# Side-chain changes in a nanobody against a bacterial tetratricopeptide repeat-containing protein

Target sequence: MPRIVILEDPLSAREHNNLGVAYEKKGKLELAEKEYRKAIKKDKNWDIPYFNLGNIYFKKKEYRKAEEYYRKAIQLNPKNSDAMNNLSYLLYLQGKIDEAYRLIKRAISIKFKPEYIDTLKEIEEKIYESN

Starting nanobody: QVQLVESGGGLVQAGGSLRLACIASGRTSRIRAMAWFRQAPGKEREFVAAIRILSGITYYGESVKGRFTISRDNAKNTVYLQMNRLKPEDTAVYFCAALTKASSNLDELSKYGFWGQGTQVTVSS

Backbone model:
């Protein structure tokens, strides 16, 4: 029998990322992770799929991996304030209060969101408790 | 346990400027934020501006954004309100308030446990 020629992956980086978001919304974290990794394979310099992988690993409580992906997202886009907020909260949970504080202030300086103020409040209360 | 004293109010013509000061004393290490509220005759007390003491992050009511600036001098336990381009509708008693419990929203009057006596600002047309 002749071999069937199968096209390589026809989806763009953006299309893979959008599919990952849809899977994540349905709670299908393993499928979401797979699609975000395909998005990275298509465009290794785009911050968003790395940020989304960070969120996946945060949900799975694999915090070392979540941190690595958030940091990569920030490296690729130094204005990704959502990644800064999420990394800041992760560092806060780990007791790394000084770095968490610097990061959340950077996030707020870029964009003002209620979620960022919630993170700031938690960090500042830890600072007040130690003083 | 916290006492607040305002100063700097007065009469000014429209388009003019005033600078209010609020000095905190007592157990000031518990203060998370300080704010200015104002109350015109017959109206409810309205949020003007707030500042987080530790971070210095500032908040403004929509009617004063771009005209008023809140700032702090933590060494003097003092918060300032620089009021520029004043309008007759800015006429009010201005109250300093202090918040000692964590809050994400600094514009809610009910969150502030300590209040000054107020200083009158009158803007003539």
């Amino acid at each position: 029998m002749p071999r069937i020629v199968i096209l390589e992956d026809p989806l763009s980086a953006r299309e893979h990322n959008n599919l990952g978001v849809a899977y994540e919304k349905k709670g299908k974290l393993e499928l979401a992770e797979k699609e975000y990794r395909k998005a990275i394979k298509k465009d290794k310099n785009w911050d968003i799929p790395y940020f989304n992988l960070g969120n996946i690993y945060f949900k799975k409580k694999e915090y070392r991996k979540a941190e690595e992906y958030y940091r990569k997202a920030i490296q690729l886009n130094p204005k990704n304030s959502d990644a800064m907020n999420n990394l800041s909260y992760l560092l806060y949970l780990q007791g790394k209060i000084d770095e968490a504080y610097r990061l959340i202030k950077r996030a707020i300086s870029i964009k003002f969101k209620p979620e960022y103020i919630d993170t700031l409040k938690e960090i500042e209360e830890k600072i007040y408790e130690s003083n | 346990q916290v006492q607040l004293v305002e100063s700097g109010g007065g009469l000014v013509q429209a388009g003019g400027s005033l600078r209010l000061a609020c000095i905190a004393s007592g157990r000031t290490s518990r203060i998370r934020a300080m704010a200015w509220f104002r109350q015109a005759p017959g109206k409810e007390r309205e949020f003007v501006a707030a500042i987080r003491i530790l971070s210095g992050i500032t908040y403004y009511g929509e009617s004063v954004k771009g005209r008023f600036t809140i700032s702090r001098d933590n060494a003097k336990n003092t918060v300032y309100l620089q009021m520029n381009r004043l309008k007759p509708e800015d006429t009010a008693v201005y109250f300093c308030a202090a918040l000692t419990k964590a809050s994400s929203n600094l514009d809610e009057l009910s969150k502030y446990g300590f209040w000054g006596q107020g200083t009158q600002v009158t803007v003539s047309s």

The site is a mostly helical surface near the C-terminal end of the target sequence. It offers an acidic set (Asp118, Glu124, Glu125) around Lys121, alongside aromatic and aliphatic residues that include Tyr101, Ile108, Leu120, Tyr128 and the loop residue Phe112. All three CDR loops of the starting nanobody reach it.

Numbering is sequential along each chain, not by an antibody scheme. All structures and binding effects here are computed estimates that still need testing at the bench.

## p.Leu99Met

The p.Leu99Met substitution is predicted to enhance affinity over the starting design, and this variant becomes the running best. Neither side chain at this CDR3 position holds a lasting contact with the target, so the effect is presumably indirect.

Elsewhere, nanobody Arg52 gains a salt bridge to target Glu124, while Arg32 and Ser55 settle against target Glu125 and Leu120, respectively. Backbone hydrogen bonds to target Tyr101 and Tyr128 are lost, as is nanobody Leu54's contact with Tyr101.

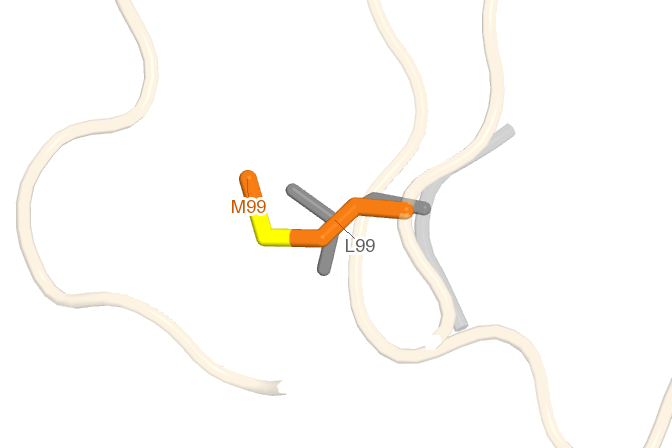
The p.Leu99Met change, old side chain gray and new orange, with no target residue (blue in other close-ups) near enough to draw. The close-ups each come from a single predicted structure, whose polar contacts are dashed; the text follows the consensus of the predictions, so the two can differ.

## p.Arg52His/p.Tyr59His

This pair likely disfavors complex formation strongly, relative to the running best. In CDR2, Arg52 pairs with target Glu124 and Tyr59 lies against target Phe112; the variant cannot be placed reliably. Histidine, shorter and mostly uncharged, is probably a poor substitute in the salt bridge, though either change could be responsible.

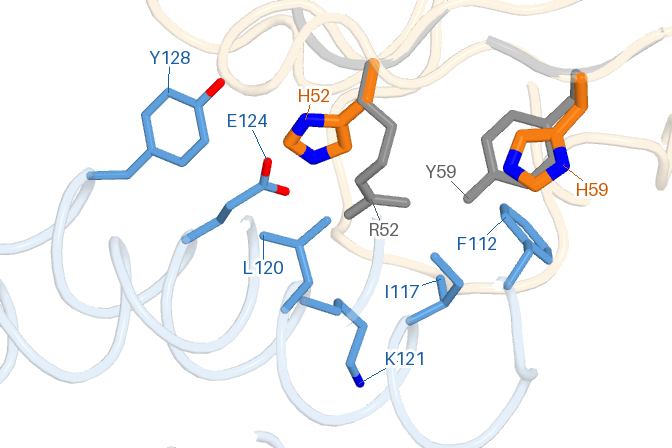
The p.Arg52His/p.Tyr59His changes, with target residues including Phe112 and Glu124.

## p.Arg32Ser

The p.Arg32Ser variant shows greatly reduced predicted binding. Arg32 in CDR1 forms a salt bridge with target Glu125 and lies against Tyr128 on the same helix. Serine has neither the charge nor the reach for this, which may be why no dependable binding mode emerges.

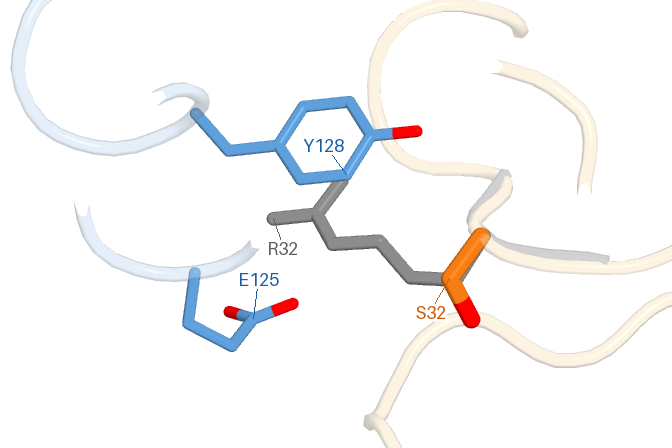
The p.Arg32Ser change beside target Glu125 and Tyr128.

## p.Ser103Asn/p.Ser104Lys

These substitutions are predicted to reduce affinity sharply. In CDR3, Ser103 only grazes target Lys121, whereas Ser104 hydrogen-bonds to target Asp118. Lysine might seem a natural partner for aspartate, yet the variant's placement is uncertain. I suspect it is too long for the spot, but the two changes are not separated.

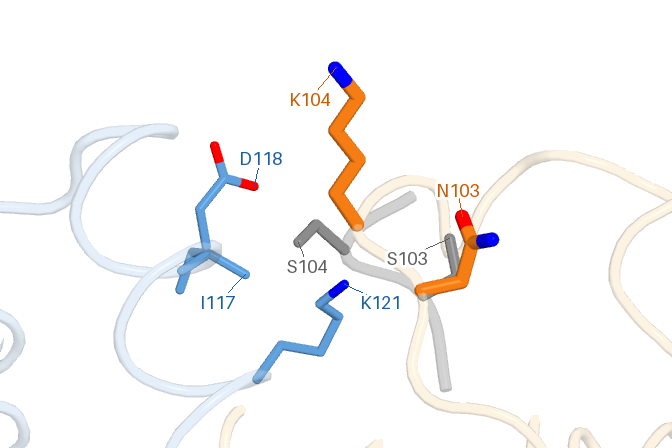
The p.Ser103Asn/p.Ser104Lys changes near target Ile117, Asp118 and Lys121.

## p.Ser104Trp

Tryptophan here is expected to disfavor complex formation heavily. It replaces the hydroxyl that bonds to target Asp118 with a bulky ring system. Both the lost bond and the bulk could matter, though the modelled complex is too uncertain to read new contacts from.

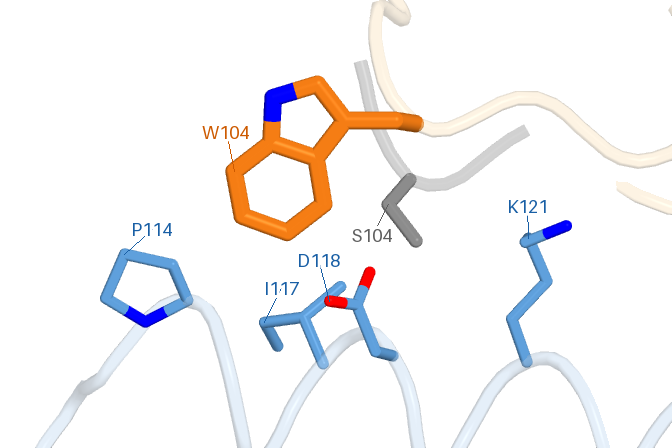
The p.Ser104Trp change with target Pro114, Ile117, Asp118 and Lys121.

## p.Leu106Phe

The p.Leu106Phe variant shows improved computed binding, and Phe106 joins Met99 in the running best. Leucine at this CDR3 position has no persistent partner, whereas phenylalanine reaches target Phe112, plausibly burying surface between the two rings. CDR2 also picks up contacts with target Tyr101, Ile108 and Glu124.

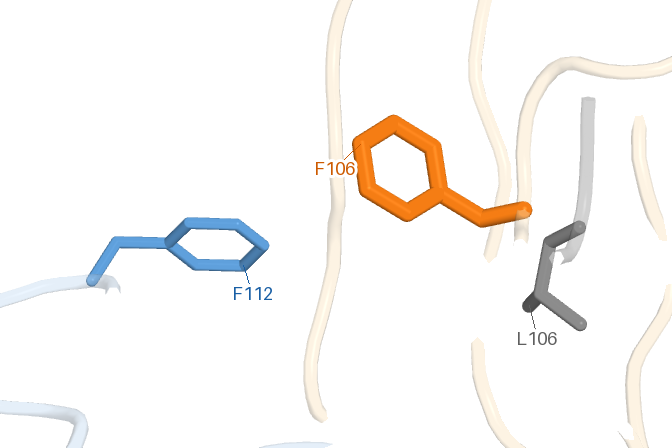
The p.Leu106Phe change next to target Phe112.

## p.Arg32Tyr

The p.Arg32Tyr substitution markedly reduces predicted affinity. Tyrosine could in principle stack on target Tyr128, but it cannot replace arginine's salt bridge to target Glu125. No convincing arrangement is found, and, as with serine, the missing charge is a likely reason.

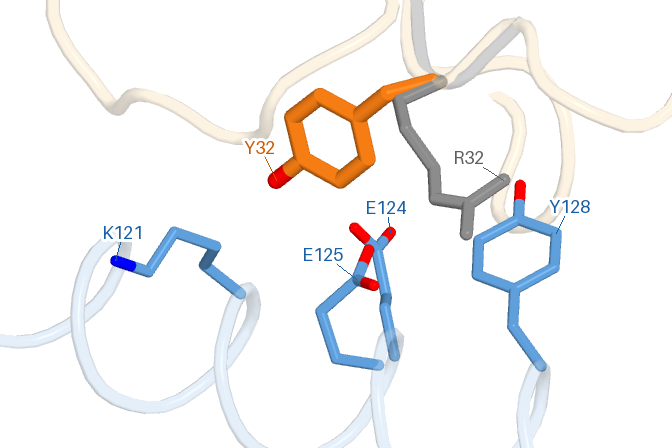
The p.Arg32Tyr change with target Lys121, Glu124, Glu125 and Tyr128.

## p.Tyr59Phe/p.Phe106Trp

Together these changes are predicted to favor complex formation, and both pass into the running best. Each position keeps its contact with target Phe112, and Phe59 now touches target Ile117 too. Dropping a hydroxyl and enlarging a ring could each suit this hydrophobic patch, so neither gets the credit alone.

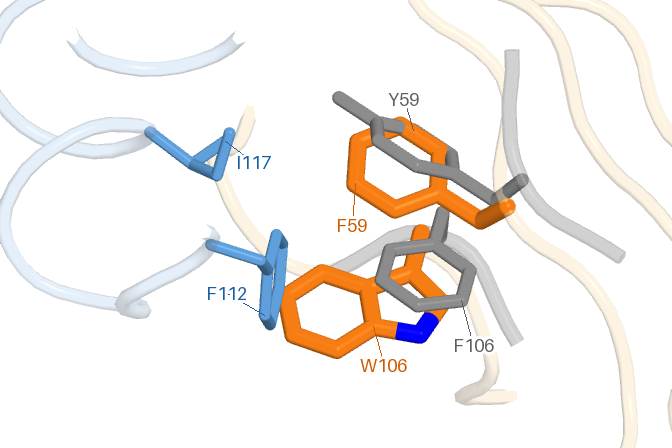
The p.Tyr59Phe/p.Phe106Trp changes beside target Phe112 and Ile117.

## p.Ser55Leu

The p.Ser55Leu variant shows much weaker modelled binding. Ser55 in CDR2 sits against target Tyr101 and Leu120 and hydrogen-bonds to target Glu124. The first two might invite a greasier residue, but the variant has no well-defined position on the target. Leucine cannot make the side-chain hydrogen bond and probably crowds the space.

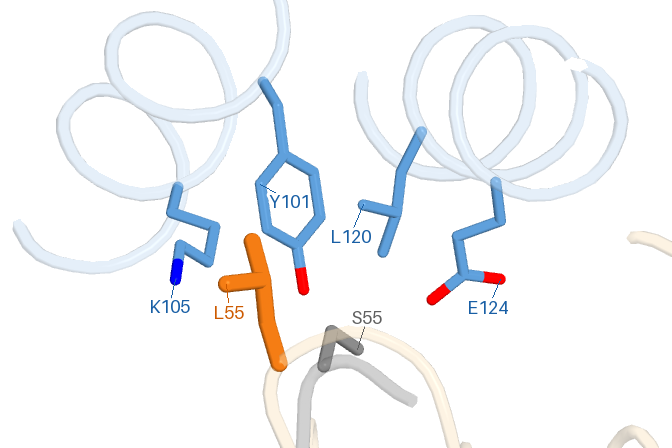
The p.Ser55Leu change among target Tyr101, Lys105, Leu120 and Glu124.

## p.Ala102Leu

The p.Ala102Leu substitution is predicted to reduce affinity substantially. Alanine in CDR3 rests on target Lys121 and Glu125; leucine instead meets Glu124, Glu125 and Tyr128. Nanobody Arg32 loses both its salt bridge and its packing with Glu125, and Arg52 loses its packing against Glu124. The larger side chain seems to gain its contacts at the arginines' expense.

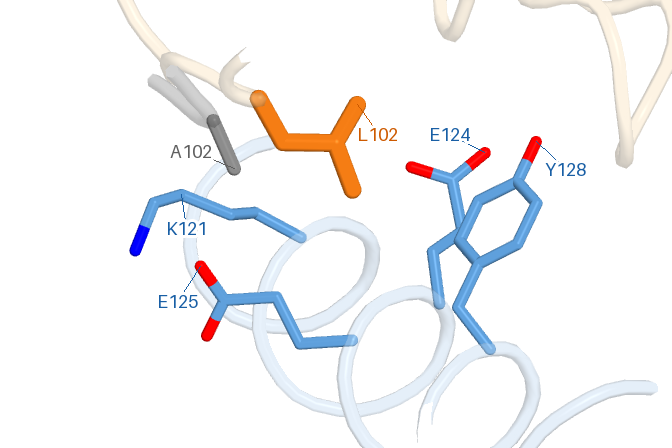
The p.Ala102Leu change with target Lys121, Glu124, Glu125 and Tyr128.

## p.Arg32Ile/p.Leu54Arg

This combination is expected to disfavor complex formation strongly. Isoleucine removes the charge that pairs with target Glu125, while arginine replaces a CDR2 leucine lying across target Glu124, Ile127 and Tyr128. No trustworthy complex results, so a positive charge at 54 apparently does not make up for what the pair gives away.

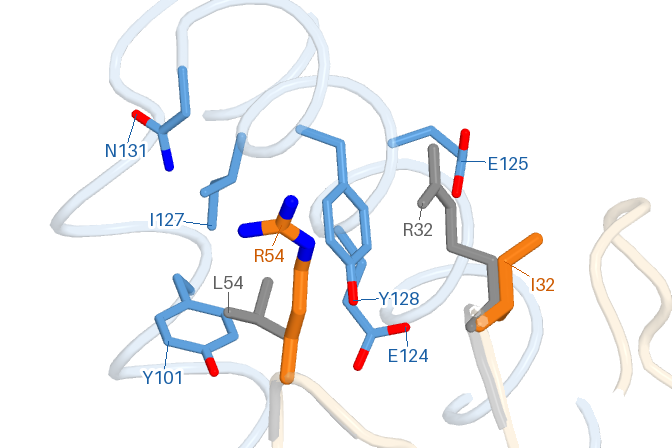
The p.Arg32Ile/p.Leu54Arg changes, with target residues including Glu125, Ile127 and Tyr128.

## p.Arg52Val/p.Ser55Glu

This variant shows far poorer predicted binding. Target Glu124 loses both its salt-bridge partner, Arg52, and its hydrogen-bond donor, Ser55. The new glutamate may also repel it, although the geometry is too uncertain to tell.

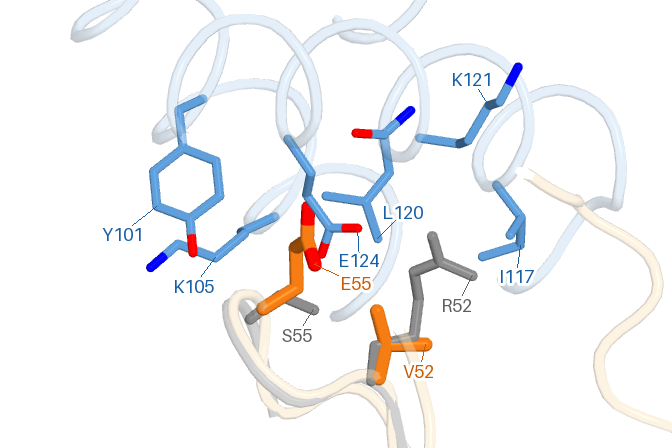
The p.Arg52Val/p.Ser55Glu changes, with target residues including Tyr101, Leu120 and Glu124.

## p.Arg32Tyr/p.Arg52His

The double substitution severely reduces computed affinity. It removes the arginines that pair with target Glu125 and Glu124, and the nanobody no longer docks convincingly. Since p.Arg32Tyr is already very costly alone, this says little about histidine at 52.

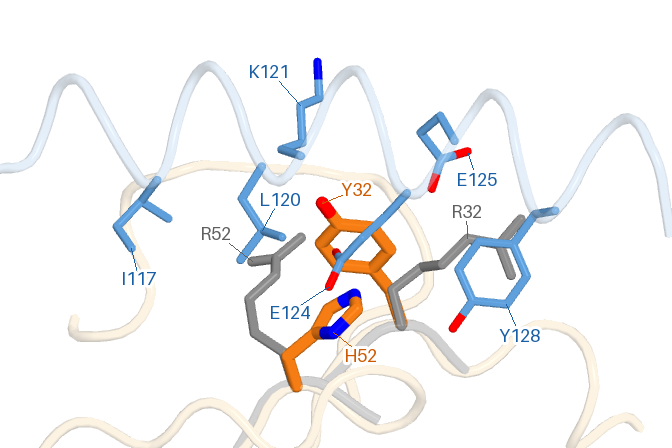
The p.Arg32Tyr/p.Arg52His changes, with target residues including Glu124, Glu125 and Tyr128.

## p.Arg32His/p.Ser104Ala

These changes are predicted to disfavor complex formation by a wide margin. His32 still touches target Tyr128 but lets go of Glu125. Ala104 keeps serine's packing against target Ile117 and Asp118, without the hydrogen bond. Elsewhere, the nanobody regains contacts with target Tyr101 and Tyr128, while its Ile57 leaves target Leu120. Much of the packing survives, which points to one or both lost polar interactions as the cause.

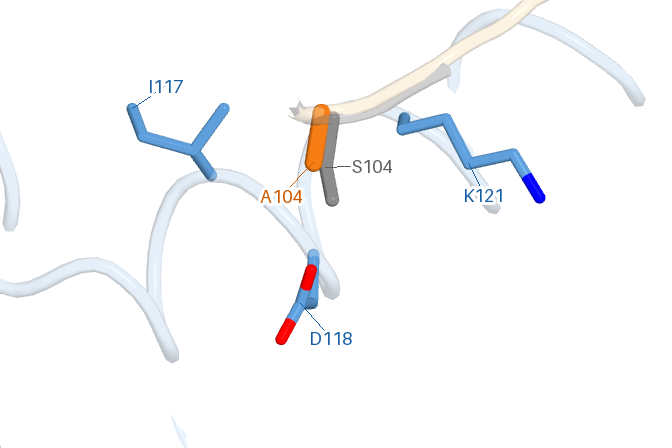
The p.Ser104Ala change with target Ile117, Asp118 and Lys121.

## p.Ser104Trp, revisited

Made on the current running best, the p.Ser104Trp variant again shows greatly reduced predicted binding. This time the contacts are readable: tryptophan lies against target Ile117, Leu120 and Lys121 but abandons Asp118. Nanobody Ile31 and Leu54 gain backbone hydrogen bonds, while Arg32, Arg52 and Ser55 each lose some packing. The added surface apparently cannot repay those losses and the missing bond to Asp118.

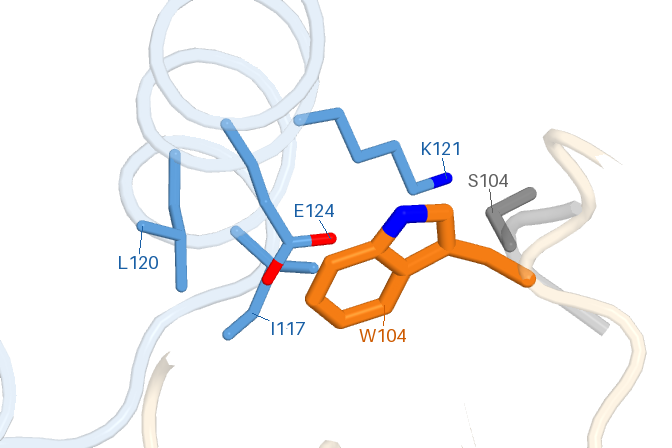
The p.Ser104Trp change with target Ile117, Leu120, Lys121 and Glu124.

## The resulting design

The best design overall is p.Tyr59Phe/p.Leu99Met/p.Leu106Trp. It is predicted to bind far better than the starting nanobody, through a confidently modelled interface.

Final sequence: QVQLVESGGGLVQAGGSLRLACIASGRTSRIRAMAWFRQAPGKEREFVAAIRILSGITFYGESVKGRFTISRDNAKNTVYLQMNRLKPEDTAVYFCAAMTKASSNWDELSKYGFWGQGTQVTVSS

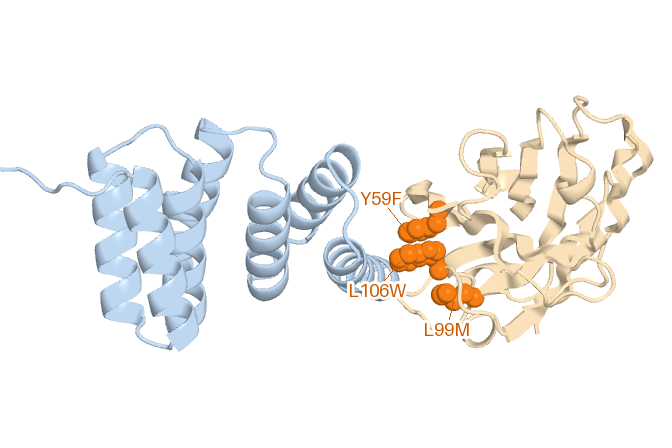
The whole final complex, target pale blue and nanobody pale orange, with side chains that differ from the start as orange spheres.

## What this target wants from a binder

The predictions favor well-placed polar partners for the target's acidic residues: nanobody Arg32 for Glu125, Arg52 and Ser55 for Glu124, and Ser104 for Asp118. The case for Arg52 is less direct, since it is never changed alone.

Around these, they favor hydrophobic cover. Nanobody Leu54 lies on target Ile127 and Tyr128, Ile57 on Ile108 and Leu120, and aromatic rings at 59 and 106 on Phe112. Methionine at nanobody position 99 is preferred to leucine despite making no lasting contact.

They argue against giving up Arg32's charge or putting bulky side chains at nanobody positions 55, 102 and 104. Where added bulk pays at this interface, it is aromatic and faces target Phe112.